# Interface changes in a minibinder for the DNA translocase FtsK

The target was the DNA translocase FtsK from *Sphingobium*, shown here as a segment that may be one domain of the protein.

Target sequence: MYEGHDGRPEPSRPAPAPTADDAERFTAALSLVVDHQNASTSWLQRQMRIGYNSAQRLIEELERKGVVGPPNHIGKRDVLISAGGQPAIAIATA

Starting binder sequence: SRERKIRIAIRIKSLIREIFRAVAEIIRGGGPDAATARIIRRIAARLRNRFYDILDAPPPSEEELEELLEELERLLRFVRRLA

Here is the predicted structure of the unmutated complex.
Amino acid sequence: MYEGHDGRPEPSRPAPAPTADDAERFTAALSLVVDHQNASTSWLQRQMRIGYNSAQRLIEELERKGVVGPPNHIGKRDVLISAGGQPAIAIATA
Amino acid sequence: SRERKIRIAIRIKSLIREIFRAVAEIIRGGGPDAATARIIRRIAARLRNRFYDILDAPPPSEEELEELLEELERLLRFVRRLA
């Protein structure tokens, strides 16, 4: 029983493992989601200029860490970590 | 009630202290979570400022104190999941 012809072991396509770059992307995603109070995958994709699957993985990791809630019946997620109440007004002078 | 507001305020101060301590440990460790911990530190500082804004209101809102308490509890749980 040798894998000489190497018929692919049927990849039930495991999700790619997280990489070291995911820590940097996670930090950026966290800041964006919390500062804007927006957990939309497509919005995050546009802000970070990344692929949709990458944005979805970040949203799912934010969920695992307790930063965002699960999707509700319309697919929308709550942001569970507050921006602290004053980030946009104190920073955005214009 | 006034007694309840005081208990919540004491608990809020305790949570803020615990979050800053936990964040400082992660930053000192220098690992991949240090940058996230700095974001959490900024959020905690803003929540501390909001705490004092709530206390300055005449009268302080019990509902706002309860909401802040829940936010700090969530933030502490997030910090602890980084470890």

No laboratory binding measurement informs this account; the structures and the effects described were all computed.

## The start of helix 2 and the target's Thr27–Leu30 stretch

The first variant combined A35G + T36V, two neighboring changes near the start of binder helix 2. If both were engineered into the starting design, the target was predicted to find it a tighter partner, and this variant became the current lead. In the starting design, Ala35 lay against target Thr27, while Thr36 hydrogen-bonded to Thr27 and touched Leu30. Afterwards Gly35 only grazed Thr27, and Val36 gave up the hydrogen bond but touched Phe26, Thr27 and Leu30. Binder Arg42 also gained a salt bridge with target Asp35. Nonpolar valine probably suited Phe26 and Leu30 better than threonine did, but the two changes were made together and their shares cannot be separated.

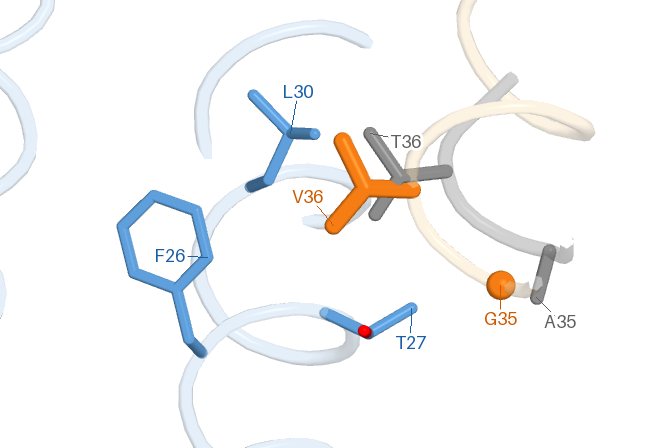
Close-up of A35G + T36V beside target residues Phe26, Thr27 and Leu30, with the old side chains in gray, the new ones in orange and the target's residues in blue. Each close-up shows one of several predicted models, with close polar atoms joined by dashes; the text goes by what most predictions agree on, which may be fewer bonds.

## The Ser82–Gly84 loop and the Lys65 region

L47Y changed a helix 2 residue facing the target's glycine-containing loop. The annotation for this variant read: probably a worse binder, by prediction. The current lead was kept. Leu47 had rested against target Gly84; Tyr47 kept that contact and added a hydrogen bond to Ser82. Elsewhere, binder Phe78 gained contact with target Ile81, but Glu71 lost its packing against Ser82 and Arg81 lost its packing against Lys65. The larger tyrosine may have cost more in these neighboring contacts than its new hydrogen bond returned.

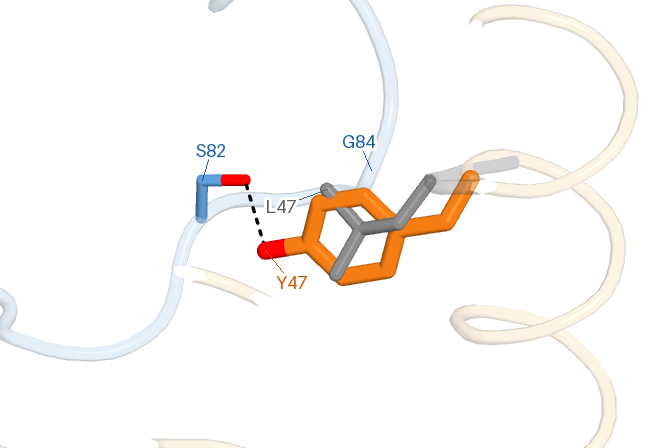
Close-up of L47Y with target residues Ser82 and Gly84.

V36L + F78Y paired a change in helix 2 with one in helix 3. The predicted effect on binding was listed as strongly unfavorable, and the lead did not change. Val36 had touched target Phe26, Thr27 and Leu30; Leu36 kept only Leu30. Phe78 had sat against Leu30, Lys65 and Val67, whereas the side chain of Tyr78 hydrogen-bonded to the backbone of Lys65 and lay against Lys65, Gly66 and Ile81. Binder Asp33 gained a salt bridge with target Lys65, but Arg81 lost both its hydrogen bond to that residue's backbone and its packing there. The narrower contact at position 36 may have contributed, though this pair could not show which change did the harm.

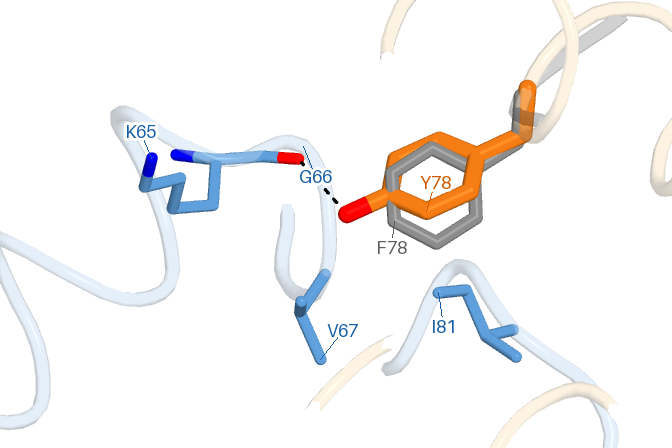
Close-up of F78Y from the paired variant, with the old binder laid onto the new pose and target residues Lys65, Gly66, Val67 and Ile81 drawn.

Next came R46I + R81Y, which replaced one arginine on each of the two contacting helices. Relative to the current lead, predicted affinity was greatly lowered, and the lead stood. Arg46 had formed a salt bridge with target Asp35, hydrogen-bonded through its side chain to the backbone of Ala83 and rested on Gly84. Arg81 had reached the backbones of Arg64 and Lys65 and packed against Lys65. The variant's pose was too uncertain for its new contacts to be read. Isoleucine cannot form the salt bridge with Asp35, a likely part of the loss, but the effects of the two changes remained entangled.

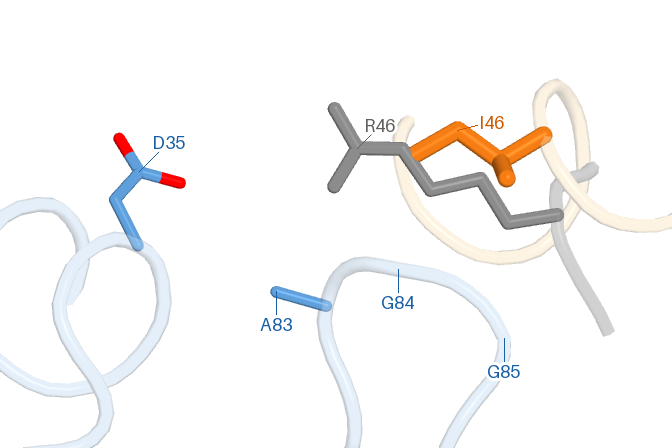
Close-up of R46I from the paired variant, with target residues Asp35, Ala83, Gly84 and Gly85.

## Along helix 2

I39V made a small nonpolar trim in the middle of helix 2. Engineered into the current lead, it was predicted to leave the target with a much looser partner, so it was not carried forward. Ile39 had touched target Thr27, Leu30 and Ser31; Val39 kept Leu30 and Ser31 but lost Thr27. Binder Arg42 gained a hydrogen bond to Ser31, which evidently did not compensate in the prediction. Valine is the smaller side chain, and the lost contact suggests that it filled this site less well.

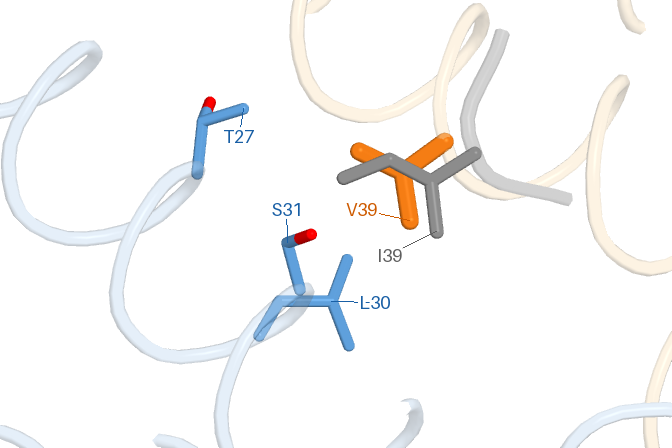
Close-up of I39V with target residues Thr27, Leu30 and Ser31.

G35E + R50W altered both ends of helix 2's contact surface. The annotation was: probably a far worse binder, as modelled. The lead was unchanged. Gly35 had only skimmed target Thr27, and Arg50 had made slight contact with Ser82 and Gly84. No trustworthy arrangement emerged for Glu35 or Trp50, so the contacts could not explain the drop. Both replacements were much bulkier or differently charged than the residues they displaced, but which of them mattered was left open.

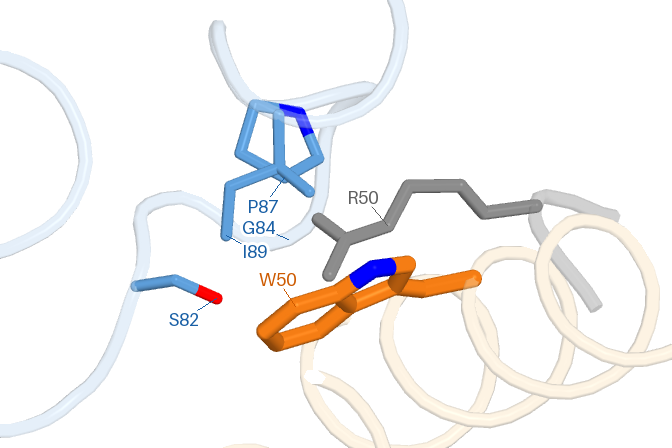
Close-up of R50W from the paired variant, with target residues Ser82, Gly84, Pro87 and Ile89.

G35H + E67I joined another change at position 35 to one in helix 3. Its predicted effect on binding was listed as strongly unfavorable, and the lead remained in place. His35 gained packing against target Thr27, where Gly35 had made only slight contact. Glu67 had no steady target contact, and Ile67 merely skimmed Pro87. Arg50 gained contact with Gly85, while Val36 lost Leu30. A larger residue at position 35 may have disturbed neighboring Val36, but E67I was present too, so the cause stayed uncertain.

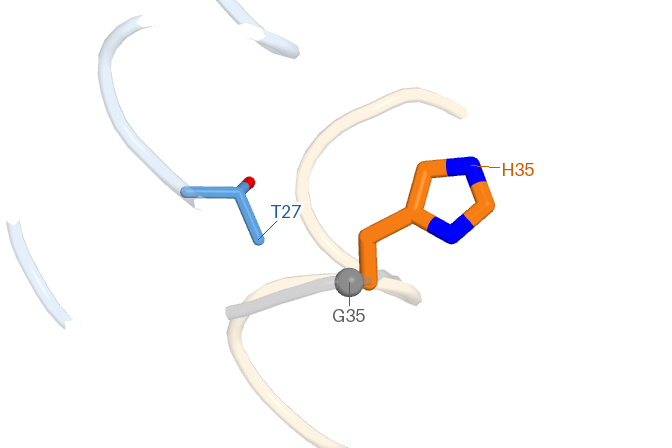
Close-up of G35H from the paired variant, with target residue Thr27.

## Nonpolar and charged sites across both helices

Consider I39D + F78N, which placed polar residues at two nonpolar positions, one on each helix. Relative to the current lead, the variant's predicted affinity was greatly lowered, and the lead was retained. Ile39 had contacted target Thr27, Leu30 and Ser31, and Phe78 had contacted Leu30, Lys65 and Val67. The modelled pose was not dependable enough to assign contacts to Asp39 or Asn78. A charged side chain near Leu30 and a polar one near Val67 are both plausible liabilities, but the pair did not show how the loss was divided.

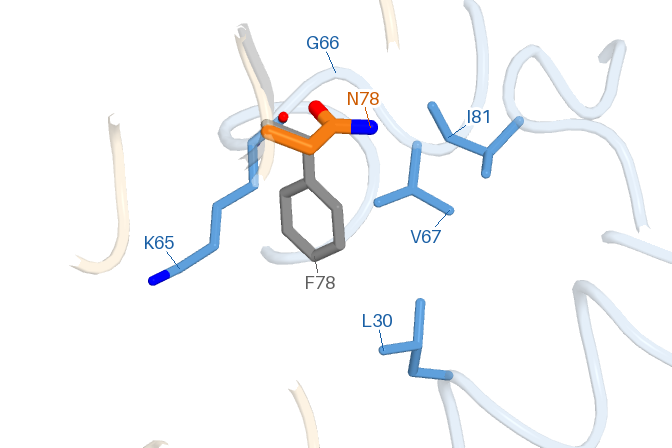
Close-up of F78N from the paired variant, laid onto the earlier design's pose, with target residues Leu30, Lys65, Gly66, Val67 and Ile81.

R50I tested the later part of helix 2 with a single change. With it, the target was predicted to find the binder a much looser partner, and the lead stood. Arg50 had made only marginal contact with target Ser82 and Gly84; Ile50 packed more firmly against Gly84. Val36, farther up the helix, lost its contact with Leu30. The local contacts alone did not account for so large a drop. The change also removed a positive charge, but no salt bridge from Arg50 had been seen.

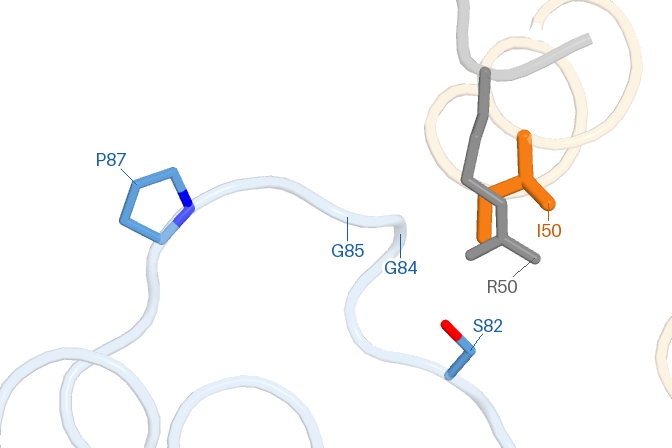
Close-up of R50I with target residues Ser82, Gly84, Gly85 and Pro87.

F78Y now appeared by itself on helix 3. The annotation was: probably a far worse binder, by prediction. It was not adopted. Phe78 had contacted target Leu30, Lys65 and Val67; Tyr78 kept Lys65 and Val67, gained Gly66 and Ile81, and lost Leu30. Binder Asp33 gained a salt bridge with Lys65, while Val36 lost Thr27. The added hydroxyl probably suited this largely nonpolar site poorly. This change was enough for a large predicted loss without V36L, whose own effect remained unknown.

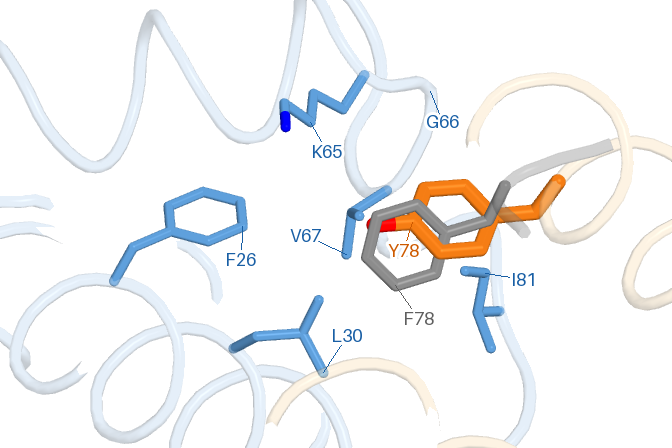
Close-up of F78Y with target residues Phe26, Leu30, Lys65, Gly66, Val67 and Ile81.

R46I, likewise tested alone, replaced the helix 2 arginine near target Asp35. Its predicted effect was listed as strongly unfavorable, leaving the lead as it was. Arg46 had supplied the salt bridge with Asp35, a side-chain hydrogen bond to the backbone of Ala83 and packing against Gly84. Ile46 had no reliably modelled contacts to compare. Loss of the positive charge opposite Asp35 offered a reasonable explanation, and the result showed that this change needed no second one to be damaging in the prediction.

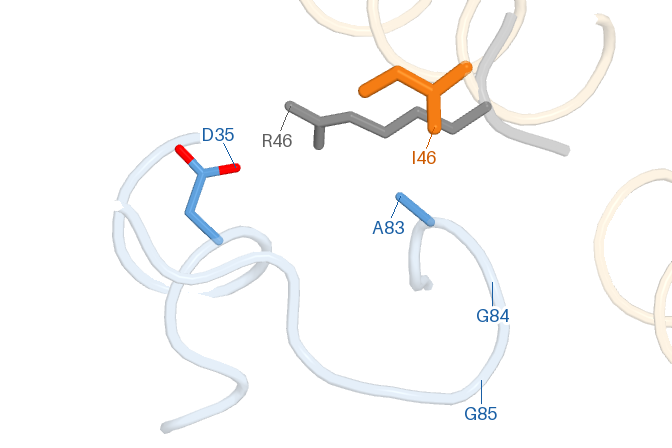
Close-up of R46I with target residues Asp35, Ala83, Gly84 and Gly85.

## Helix 3 between Ser82 and Val67

E71S shortened a helix 3 side chain and removed its negative charge. Relative to the current lead, predicted affinity was neither clearly raised nor lowered, and the lead was kept. Glu71 had hydrogen-bonded to target Ser82 and packed against it; Ser71 made only fleeting contact there. The near-unchanged prediction suggested that this polar contact contributed little overall.

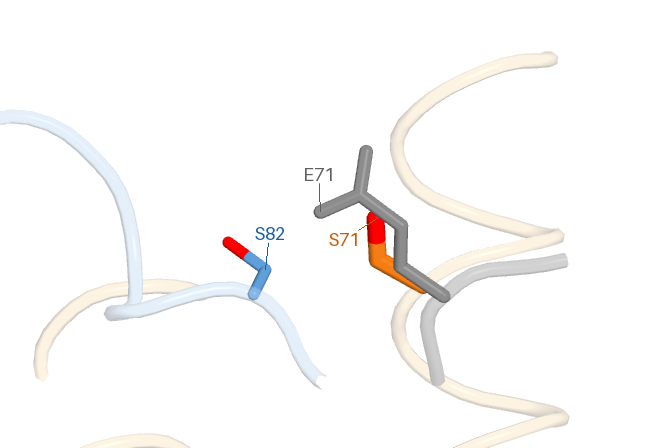
Close-up of E71S with target residue Ser82.

F78V changed the helix 3 position facing target Val67. If engineered into the current lead, it was predicted to give the target a tighter partner, and it was carried forward as the new lead. Phe78 had touched Leu30, Lys65 and Val67; Val78 kept Val67, gained Gly66 and Ile81, and released the other two. Binder Ile43 exchanged contact with Val34 for Ile81, and the backbone of Arg81 gained a hydrogen bond to Lys65. Against these gains, Arg42 lost its salt bridge with Asp35 and Glu71 lost its packing on Ser82. A smaller side chain that remained nonpolar probably suited Val67 and Ile81.

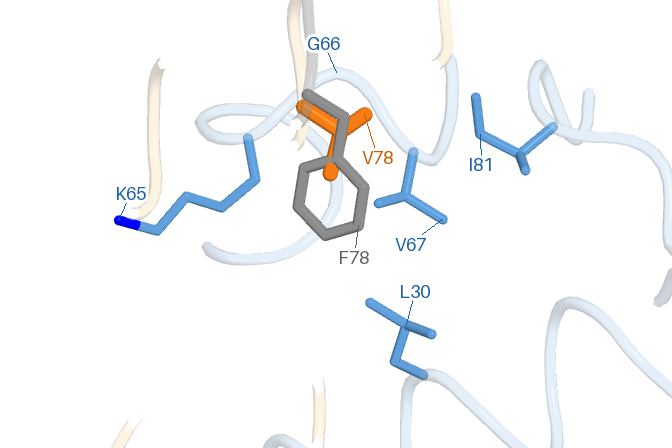
Close-up of F78V with target residues Leu30, Lys65, Gly66, Val67 and Ile81.

## Position 35 and the Arg64–Lys65 backbone

G35S put a small polar side chain at the start of helix 2. The annotation was: probably a far worse binder, as computed. The lead, now containing Val78, was retained. Gly35 had only grazed target Thr27, whereas Ser35 packed against it. Arg81, on helix 3, lost its side-chain hydrogen bond to the backbone of Arg64. Even serine's modest extra size may have been unwelcome here, although the contacts did not establish why the predicted loss was so large.

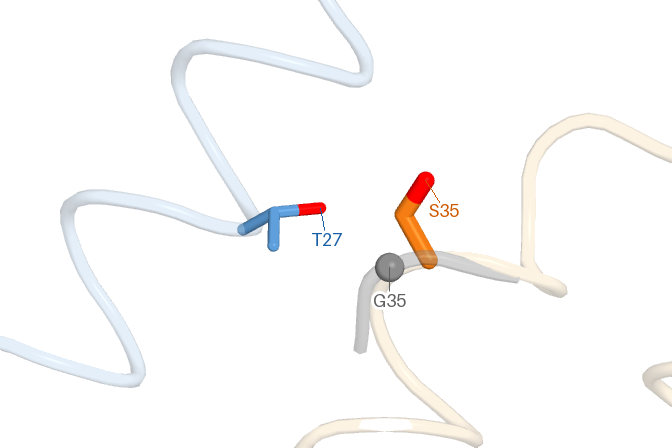
Close-up of G35S with target residue Thr27.

E71N + R81S changed two polar residues on helix 3. The effect on predicted binding was listed as strongly unfavorable, and the lead did not change. Asn71 hydrogen-bonded to the backbone of target Ser82 and packed there, replacing Glu71's hydrogen bond to Ser82. Arg81 had held the Arg64 backbone through its side chain, bonded to Lys65 through its own backbone and packed against Lys65; Ser81 made only slight contact with Lys65. The pose shifted: Arg42 gained contacts with Ser31 and Asp35, and Ile43 gained Val34, but Arg46 lost Ala83 and Gly84. Losing the long arginine probably hurt, though this pair did not isolate it.

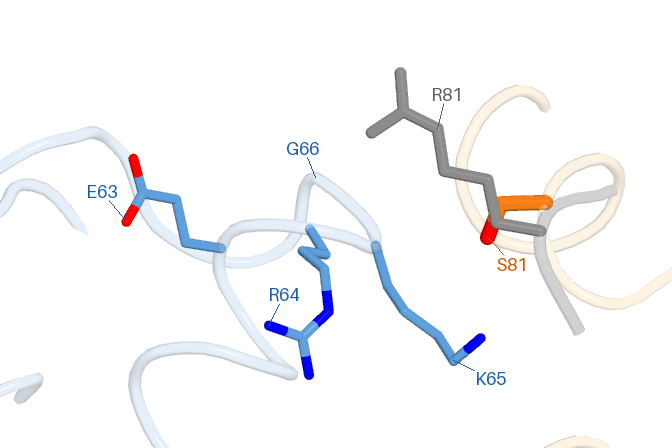
Close-up of R81S from the paired variant, with target residues Glu63, Arg64, Lys65 and Gly66.

R81S was then tested without a partner. Relative to the current lead, its predicted affinity was greatly lowered, and the lead stood. Ser81 still packed against target Lys65, but the side-chain hydrogen bond to the Arg64 backbone and the backbone hydrogen bond to Lys65 were both gone. Serine was probably too short to replace arginine's reach. The large loss therefore did not require E71N.

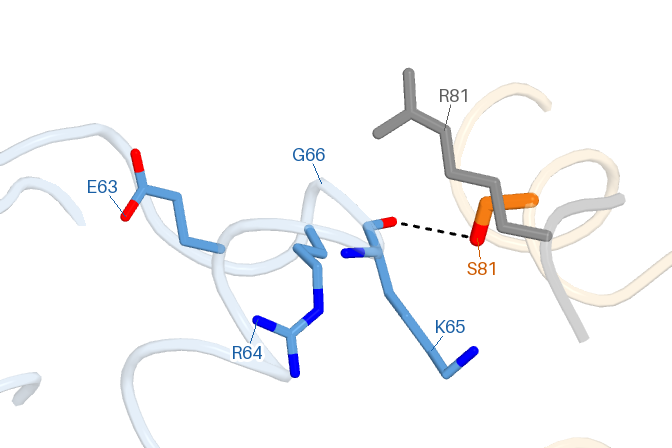
Close-up of R81S with target residues Glu63, Arg64, Lys65 and Gly66.

## The outer contacts and the helix 2 core

R50Y + L75V changed the later part of helix 2 and the middle of helix 3. With both in place, the target was predicted to find the binder a much looser partner, and neither was adopted. Arg50 had lightly touched target Ser82; Tyr50 instead packed against Pro87. Val75 preserved Leu75's contact with Ile81. The pose shifted, with Arg42 gaining a salt bridge with Asp35 and Glu71 a side-chain hydrogen bond to the backbone of Ser82. These contacts did not explain the loss, and neither change could be singled out.

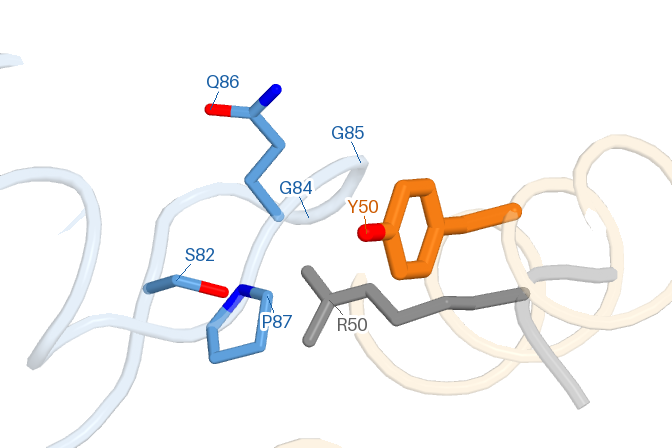
Close-up of R50Y from the paired variant, with target residues Ser82, Gly84, Gly85, Gln86 and Pro87.

L82F enlarged a nonpolar residue near the end of helix 3. The annotation was: probably a neutral change, by prediction. The lead was kept. Leu82 had made slight contact with target Lys65; Phe82 packed against both Phe26 and Lys65, and Ile43 gained Val34. The aromatic ring added contact without a clear predicted benefit, and the model gave no evident reason.

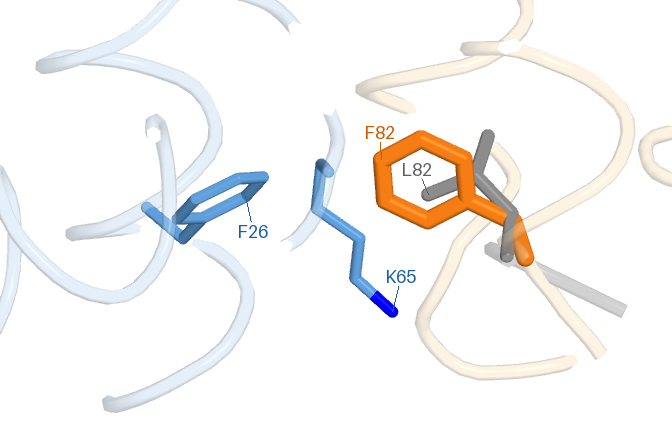
Close-up of L82F with target residues Phe26 and Lys65.

I39V + R81S combined a trim in helix 2 with the loss of arginine on helix 3. Its predicted effect was listed as strongly unfavorable, and the lead remained unchanged. Val39 again lost target Thr27 while keeping Leu30 and Ser31; Ser81 hydrogen-bonded to Lys65 but lost arginine's other contacts. The pose shifted. Val36's backbone gained a hydrogen bond to Thr27, and Arg42 gained contacts with Ser31 and Asp35, while Ile43 lost Ile81, Arg46 lost the Ala83 backbone and Val78 lost Gly66. Smaller side chains at both sites probably weakened the fit, in keeping with the large predicted loss from each change alone.

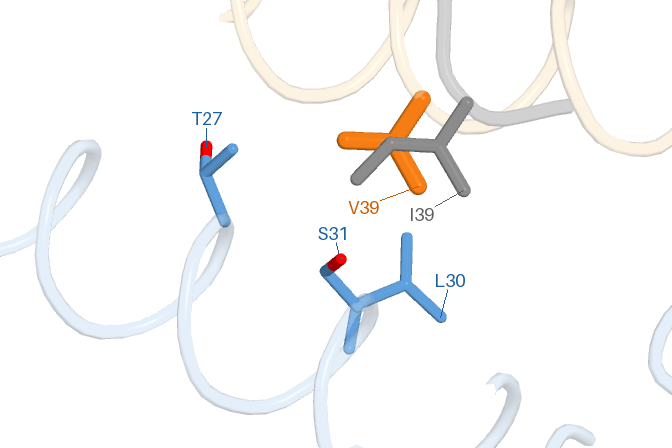
Close-up of I39V from the paired variant, with target residues Thr27, Leu30 and Ser31.

## The resulting complex

The overall best design carried A35G, T36V and F78V, and was predicted to bind far better than the starting design.

Final binder sequence: SRERKIRIAIRIKSLIREIFRAVAEIIRGGGPDAGVARIIRRIAARLRNRFYDILDAPPPSEEELEELLEELERLLRVVRRLA

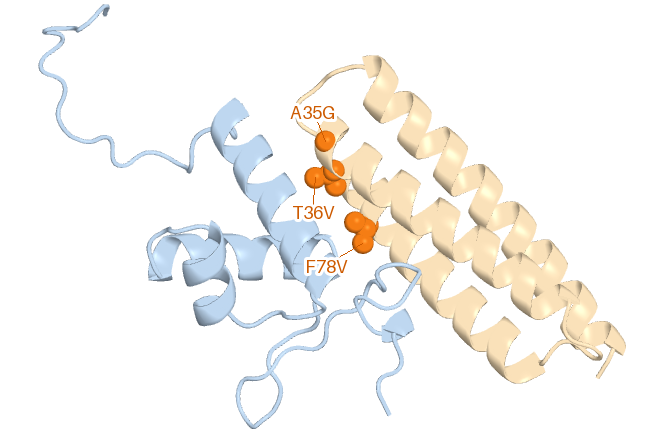
The whole final complex, with the target in pale blue, the binder in pale orange and the side chains that differ from the start as orange spheres.

## What this target asks of a binder

The predictions favored a nonpolar strip on helix 2 facing target Phe26, Thr27 and Leu30. Isoleucine at position 39 was preferred to valine. Valine at position 36 belonged to a favorable pair, but its separate contribution was not shown. Glycine was the safest choice at position 35: serine alone was strongly disfavored, and the glutamate and histidine variants also fared badly, though each carried a second change.

On helix 3, position 78 favored a compact nonpolar side chain near Val67 and Ile81. Valine surpassed phenylalanine, while tyrosine's hydroxyl was poorly tolerated; asparagine was tested only alongside another change.

Arginine was favored at positions 46 and 81, where it reached the Ala83 and Arg64 backbones respectively. Arginine was also preferred to isoleucine at position 50, for reasons the contacts left unclear. By contrast, position 71 tolerated serine and position 82 tolerated phenylalanine with little predicted change. The predictions therefore advised against trimming Ile39, adding a side chain at position 35, placing polar groups at position 78 or giving up these arginines, and against assuming that a new contact alone would improve binding.